The target was a bacterial carbonic anhydrase/acetyltransferase-like protein of the isoleucine patch superfamily.

Target sequence: MPMFAFEGKRPSVHPEAWIAPTATLVGDVVVEKGASIWYGVVVRADFGRIVIRQGANVQDNSVLHVNDGVCEVGANATVGHSCIVHDCTVGEQALIGNAATILDKAAVGARTLVAAGATVTPGTEVPSEVVAMGSPAKKFVPLTDSARGWVDHNAAIYQELARRHAEGVEEIAEPDRPE

Starting binder sequence: HFTDEEMKALAEFHLSGTKIMLQIMRNRNDESVKQIIAFVEEVKAELQSLSPEEILERAREILEALEEAYEEIGDPYLEELVKFVKDFIKDFEN

Backbone model:
Amino acid sequence: MPMFAFEGKRPSVHPEAWIAPTATLVGDVVVEKGASIWYGVVVRADFGRIVIRQGANVQDNSVLHVNDGVCEVGANATVGHSCIVHDCTVGEQALIGNAATILDKAAVGARTLVAAGATVTPGTEVPSEVVAMGSPAKKFVPLTDSARGWVDHNAAIYQELARRHAEGVEEIAEPDRPE
Amino acid sequence: HFTDEEMKALAEFHLSGTKIMLQIMRNRNDESVKQIIAFVEEVKAELQSLSPEEILERAREILEALEEAYEEIGDPYLEELVKFVKDFIKDFEN
Repeated sequence: MPMFAFEGKRPSVHPEAWIAPTATLVGDVVVEKGASIWYGVVVRADFGRIVIRQGANVQDNSVLHVNDGVCEVGANATVGHSCIVHDCTVGEQALIGNAATILDKAAVGARTLVAAGATVTPGTEVPSEVVAMGSPAKKFVPLTDSARGWVDHNAAIYQELARRHAEGVEEIAEPDRPE
Repeated sequence: HFTDEEMKALAEFHLSGTKIMLQIMRNRNDESVKQIIAFVEEVKAELQSLSPEEILERAREILEALEEAYEEIGDPYLEELVKFVKDFIKDFEN
């Protein structure tokens, strides 16, 4: 798994975190206990710091970058597939939907669901416990009962799936060939 | 209320989470569970072309299958999924 020091700053990965073999971590990146970084994710901290808090999951092909401060993914938060998380804060247990973009100095409140494909523009403060929608994200409604179900359960689902990947994934030289 | 596109984005969340829970549960190899996974994948593939009423119809079909599987198997993940899909239907009908 490609991990890189940049100008003397190194990734710090807890032994109980899981990093997919194809994820890339560069610079001052902290990955806490029980967190998971999935296939093709890039986490790059040139002049700032990126923290992935305990039990959080950052899913396939997402990109995290920071300017010169701190970019944080809160405990038990989910960053879906192909997201951009750039110089911002994602609250505890927040769910960032697939292909969403969170930009500089934005803050996503705890237990908030950002809908798939939404854009949280720079400086936007999304309240806690809402569904945030749109590009730009301007519609914030209280969590629906169904969204609350996923907010309550998604981290545990991905923690279990990460455990199964950590134990069961292996690199192969050749695929099976169908007849 | 939600627009068609907002409903689709939320439905995509539901379908993805449902599939993963079915795939990681203890009884994931049971034929009834495998059939539900396959149907969820079909609904995901067509989601962008479905009307709101068609999405609710698919949700009701998924719910019925989950309830039948839960009666047979009793897995806690199936119990939670029944709750999640019931809540989805309630959130979007009328």

All structures, and all judgements of whether an edit strengthened, weakened or preserved binding, were computed rather than measured.

## Thr18Gln

The first variant carried Thr18Gln in helix 1 of the binder, where threonine only grazed the target's Trp150. The edit seemed to leave predicted affinity where it was. Glutamine made the same marginal contact, while the binder's Ile20 lost its packing against target Ile157. The longer polar side chain apparently found no partner, and the starting design remained the parent sequence, the best design so far and the basis for the next edit.

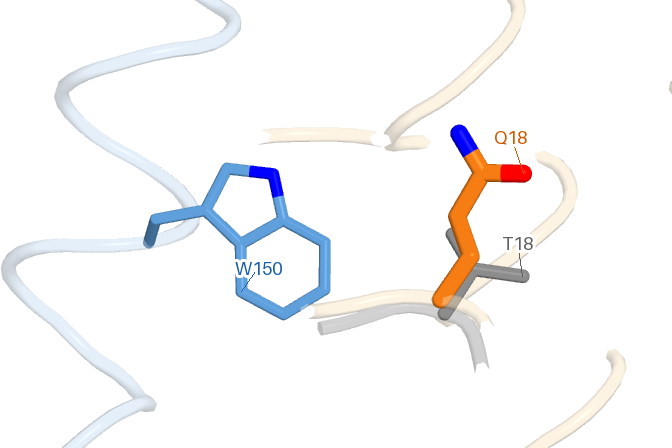
Thr18Gln beside target Trp150, with the old side chain in gray, the new one in orange and target residues in blue. In every panel, a dashed line is a polar contact in that particular model; only those that persist from model to model count as bonds in the text.

## Glu12Asp + Ile20Leu

Glu12Asp + Ile20Leu altered helix 1, where Glu12 had hydrogen-bonded to target Asn98 and Ile20 had rested against target Ile157 and Tyr158. Relative to the parent sequence, the pair made the modelled interaction stronger, and both edits were carried forward.

Leu20 kept the same partners, whereas the shorter Asp12 had no stable contact. Elsewhere in the binder, Asp91 gained a hydrogen bond to the backbone of target Asp145, His14 lost its bond to target Trp150, and Ile24 lost its packing against target Glu160. Leucine may have fitted the hydrophobic surface better, but neither edit was tested alone, so neither could be given the credit.

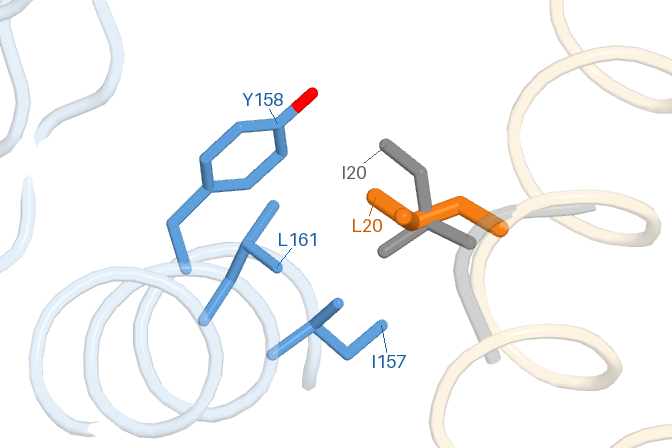
Ile20Leu with target Ile157, Tyr158 and Leu161.

## Asp91Leu

Asp91Leu replaced a helix 4 aspartate that lay against target Thr144 and hydrogen-bonded to Thr144, Ser146 and the backbone of Asp145 and Ser146, despite the nearby negative charge of Asp145. The variant was flagged as probably binding far more loosely than the parent sequence. It could not be placed reliably on the target. Leucine cannot form side-chain hydrogen bonds, and their loss at the start of a target helix presumably outweighed any relief of charge repulsion.

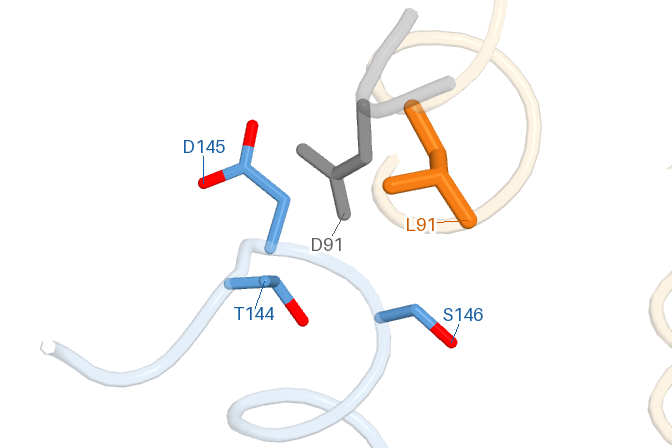
Asp91Leu with target Thr144, Asp145 and Ser146.

## Phe84Gln

Phe84Gln removed a helix 4 ring that lay across target Gly149, Trp150 and His153. Predicted binding after the edit was, tentatively, unchanged. Glutamine packed against Gly149 and Trp150 and hydrogen-bonded to both, reaching the glycine through its backbone. The binder's Glu80 and Asp91 also gained packing against target His153 and Asp145, respectively. These contacts may have compensated for the ring, suggesting that aromaticity was dispensable here. The edit was not carried forward.

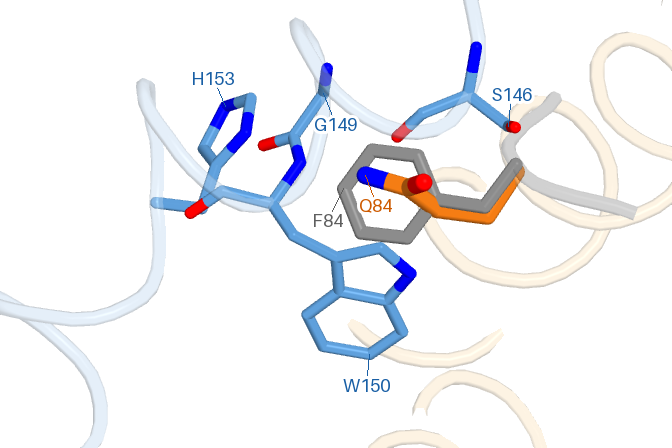
Phe84Gln with target Ser146, Gly149, Trp150 and His153.

## Phe2Tyr

Phe2Tyr added a hydroxyl to a ring in the binder's N-terminal loop that sat against target Met133, Val141 and Thr144. The edit appeared to lower predicted affinity, and phenylalanine was retained. Tyrosine touched the same residues, so the contacts did not explain the decline. One possibility was that the hydroxyl gave up water on this largely nonpolar patch without receiving a hydrogen bond in return.

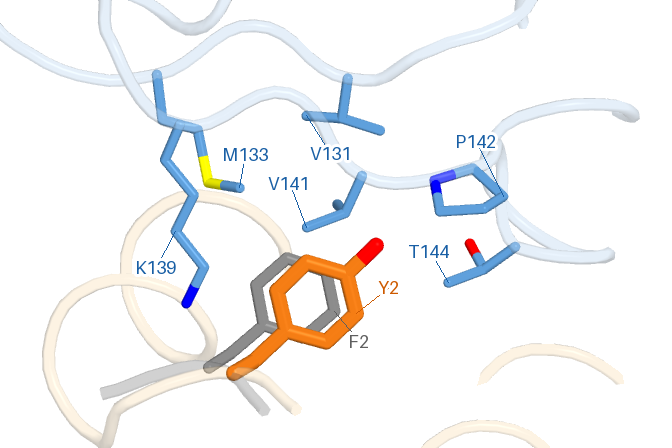
Phe2Tyr with target Val131, Met133, Lys139, Val141, Pro142 and Thr144.

## Leu20Tyr

Leu20Tyr enlarged the helix 1 residue that met target Ile157 and Tyr158. Compared with that of the parent sequence, the computed interaction was much weaker. Tyrosine nevertheless kept both partners and reached target Leu161, and the binder's His14 regained its hydrogen bond to target Trp150. These gains left the outcome unexplained, although a rigid ring with a polar tip may have fitted poorly where isoleucine and leucine had both been accommodated. Leu20 was kept.

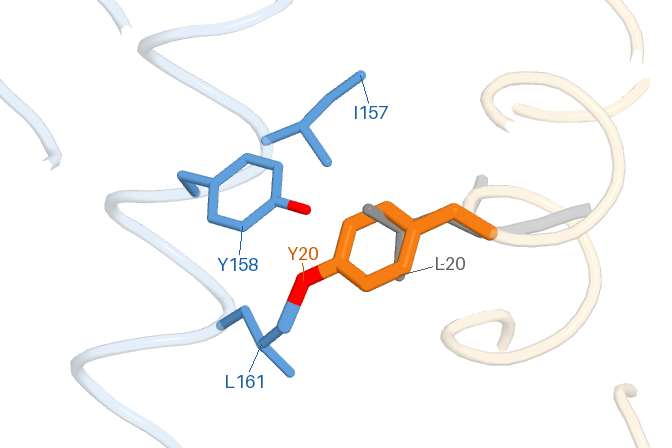
Leu20Tyr with target Ile157, Tyr158 and Leu161.

## Ile24Ala

Ile24Ala shortened a helix 1 residue whose steady contact in the parent sequence was a backbone hydrogen bond to target Arg164. The prediction marked this variant as probably the looser binder, and it was set aside. Alanine preserved the backbone bond, but the binder's Leu20, a helical turn away, no longer packed against target Ile157. The isoleucine side chain may therefore have supported the neighbouring hydrophobic contact.

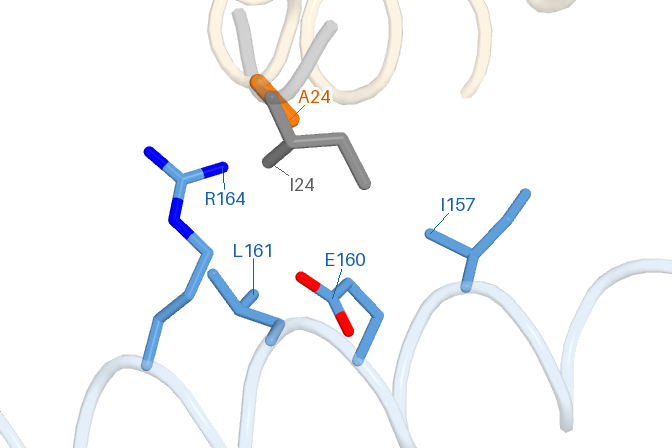
Ile24Ala with target Ile157, Glu160, Leu161 and Arg164.

## Phe13Lys

Phe13Lys put a charged side chain in place of a helix 1 ring nestled against target Leu95, Leu113 and Trp150. Binding after this edit was predicted to be greatly reduced, and no dependable arrangement of the complex emerged. Lysine probably failed to replace the broad nonpolar face of the ring, and its charge would have been costly to bury among these hydrophobic residues. The parent sequence kept Phe13.

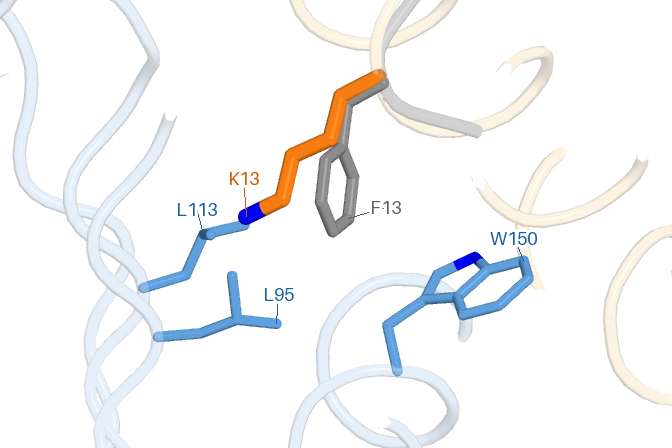
Phe13Lys, laid onto the pose of the parent sequence, with target Leu95, Leu113 and Trp150.

## Phe2Leu

Phe2Leu substituted an aliphatic side chain for the loop ring that contacted target Met133, Val141 and Thr144. The edit seemed to leave modelled affinity lower and was not adopted. Leucine reached only Val141, although the binder's His14 recovered its hydrogen bond to target Trp150. Together with the tyrosine variant, this suggested that the site preferred a side chain both wide enough to span the patch and wholly nonpolar.

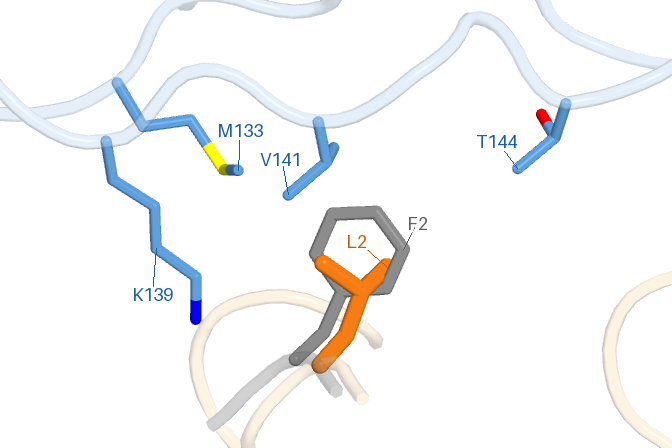
Phe2Leu with target Met133, Lys139, Val141 and Thr144.

## Glu6Phe

Glu6Phe replaced a helix 1 glutamate that lay against the target's strand residues Met133 and Lys139 and formed a salt bridge with the lysine. Relative to the parent sequence, the predicted interaction was far weaker. The variant's position on the target was too uncertain for contacts to be assigned. Loss of the charge pair was a likely cause, perhaps compounded by the bulk of the ring, and Glu6 was retained.

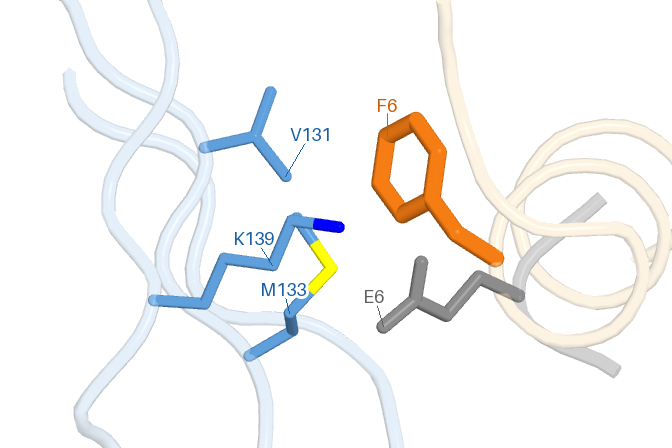
Glu6Phe with target Val131, Met133 and Lys139.

## His14Val

His14Val altered a helix 1 residue that packed against target Ser146 and Trp150. It was flagged computationally as probably looser than the parent sequence, which therefore stood. Valine only brushed those residues. Its short, branched side chain apparently lacked the reach of the imidazole ring, and it could not offer the hydrogen bonds that histidine had made in some earlier models.

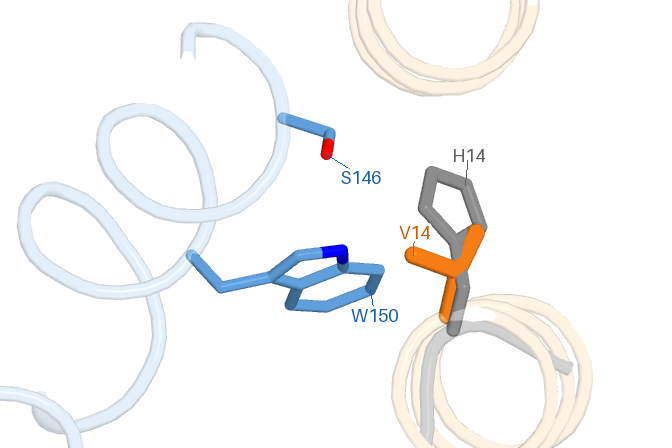
His14Val with target Ser146 and Trp150.

## Glu80Ile

Glu80Ile exchanged a helix 4 glutamate, hydrogen-bonded to target His153, for a hydrophobic residue. Predicted binding after the edit was tentatively improved, and the variant became the parent sequence. Isoleucine packed against the same histidine. A hydrogen bond that competes with water often contributes little, so covering the histidine ring with a nonpolar side chain may have been worth more than the bond it replaced.

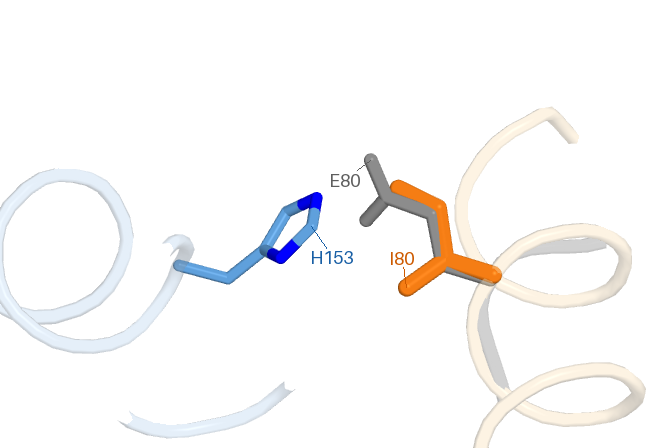
Glu80Ile with target His153.

## Phe84Ile

Phe84Ile replaced the ring that contacted target Gly149, Trp150 and His153, now a turn away from the binder's new Ile80. The edit appeared to raise computed affinity and was carried forward. Ile84 met Gly149 and Trp150 but not His153. Elsewhere, binder His14 gained a hydrogen bond to target Ser146, while binder Phe13 lost contact with target Leu95 and binder Asp91 lost its bond to target Thr144.

As with glutamine, the ring proved unnecessary. A compact hydrophobic side chain may have fitted better once Ile80 covered His153, although the glutamine and isoleucine variants came from different parent sequences and were not directly comparable.

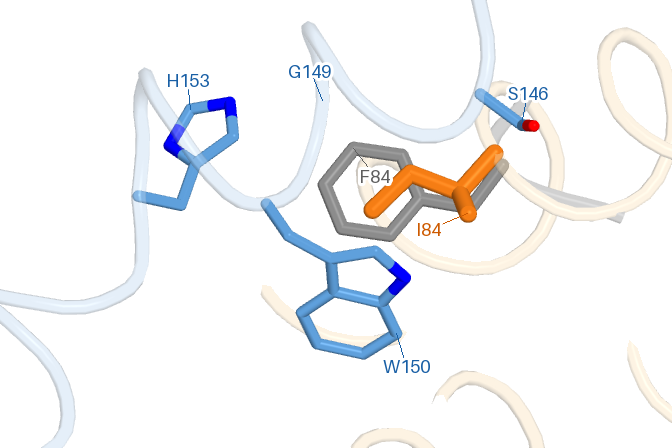
Phe84Ile with target Ser146, Gly149, Trp150 and His153.

## Ala59Asn

Ala59Asn lay in helix 3, at a position with no persistent target contact. Relative to the parent sequence, it made the modelled interaction stronger, and it was kept. Asn59 did not engage the target either. The binder's Phe13 regained target Leu95 and its Ile84 reached target Ser146, while its His14 hydrogen-bonded to target Trp150 but lost its bond to Ser146 and its packing against both. An indirect effect on the binder's helices was conceivable, but these mixed shifts gave no clear explanation.

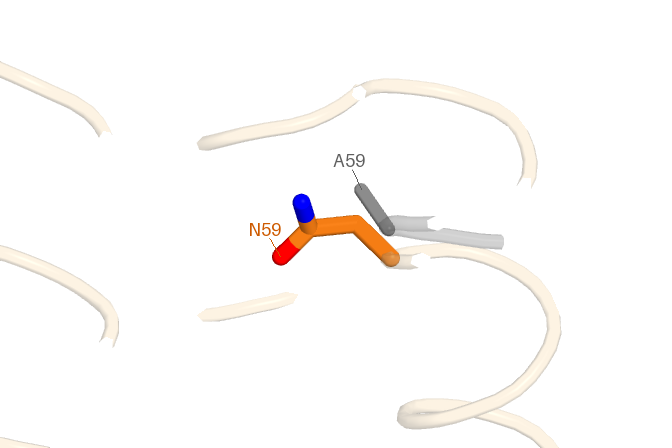
Ala59Asn, with no target residue near enough to be drawn.

## Ala9Ile

Ala9Ile enlarged a helix 1 residue that had no consistent partner on the target. The variant was flagged as probably indistinguishable from the parent sequence in predicted binding. Isoleucine just reached target Ala115 and Ala116, presumably too lightly to bury useful surface, and the edit was not retained.

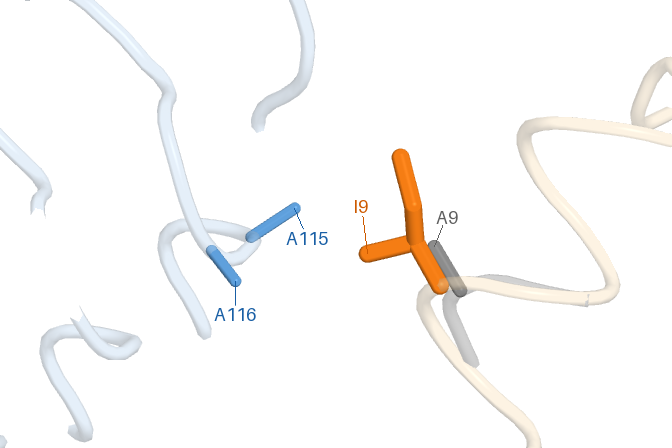
Ala9Ile with target Ala115 and Ala116.

## His1Ser

His1Ser changed the binder's N-terminal residue, which formed a backbone hydrogen bond to target Lys139. Computed binding afterwards was tentatively unchanged, and His1 stayed. Serine made the same bond, consistent with a main-chain contact that depended little on the side chain.

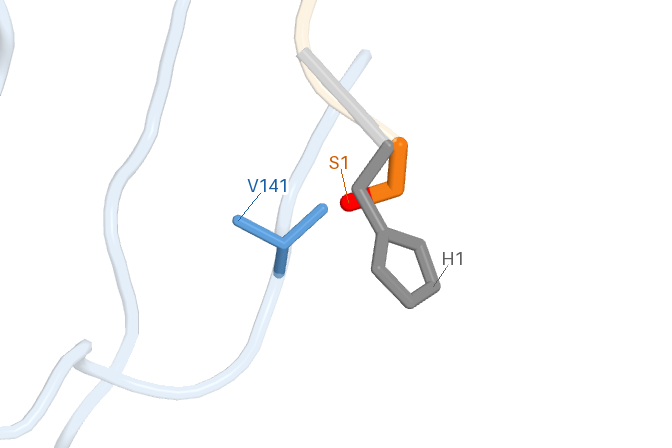
His1Ser with target Val141.

## The resulting design and the target's preferences

The best design carried Glu12Asp + Ile20Leu + Ala59Asn + Glu80Ile + Phe84Ile. It was predicted to bind far better than the starting design, and its interface was modelled with confidence.

Final binder sequence: HFTDEEMKALADFHLSGTKLMLQIMRNRNDESVKQIIAFVEEVKAELQSLSPEEILERNREILEALEEAYEEIGDPYLEILVKIVKDFIKDFEN

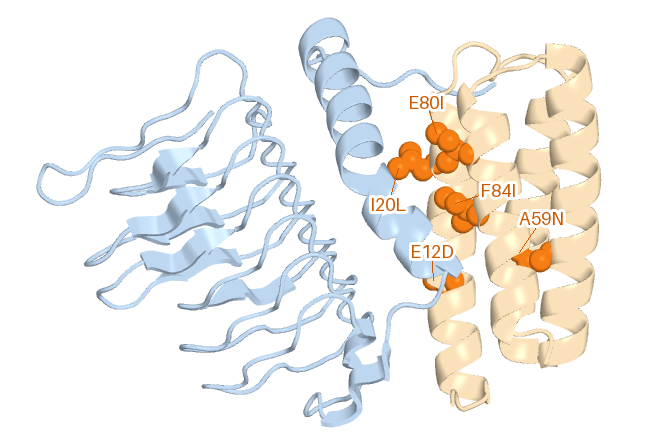
The whole final complex, with the target in pale blue, the binder in pale orange and side chains that differ from the start as orange spheres.

The predictions favored a binder that gripped the target through its N-terminal loop and helices 1 and 4. Among the hydrophobic contacts, they favored phenylalanine at binder position 2 against target Met133, Val141 and Thr144, and at position 13 against target Leu95, Leu113 and Trp150. Along the target helix, medium-sized nonpolar side chains fared best: binder Leu20 on Ile157 and Tyr158, Ile24 on Ile157 and Glu160, Ile80 on His153, and Ile84 on Ser146, Gly149 and Trp150. Binder Met21 and Phe88 also packed against this helix but were never varied.

The favored polar residues were binder Glu6, paired with target Lys139, binder His14, within reach of target Trp150, and binder Asp91, hydrogen-bonded to target Thr144 through Ser146. Binder positions 1, 9 and 18 tolerated the edits tried, while the benefit of Asn59 remained unexplained and the contribution of Asp12 was never isolated.

The predictions weighed most heavily against hydrophobic replacements for binder Glu6 or Asp91, a positive charge at position 13 and tyrosine at position 20. They also disfavored smaller side chains at positions 2, 14 and 24, and an added hydroxyl at position 2.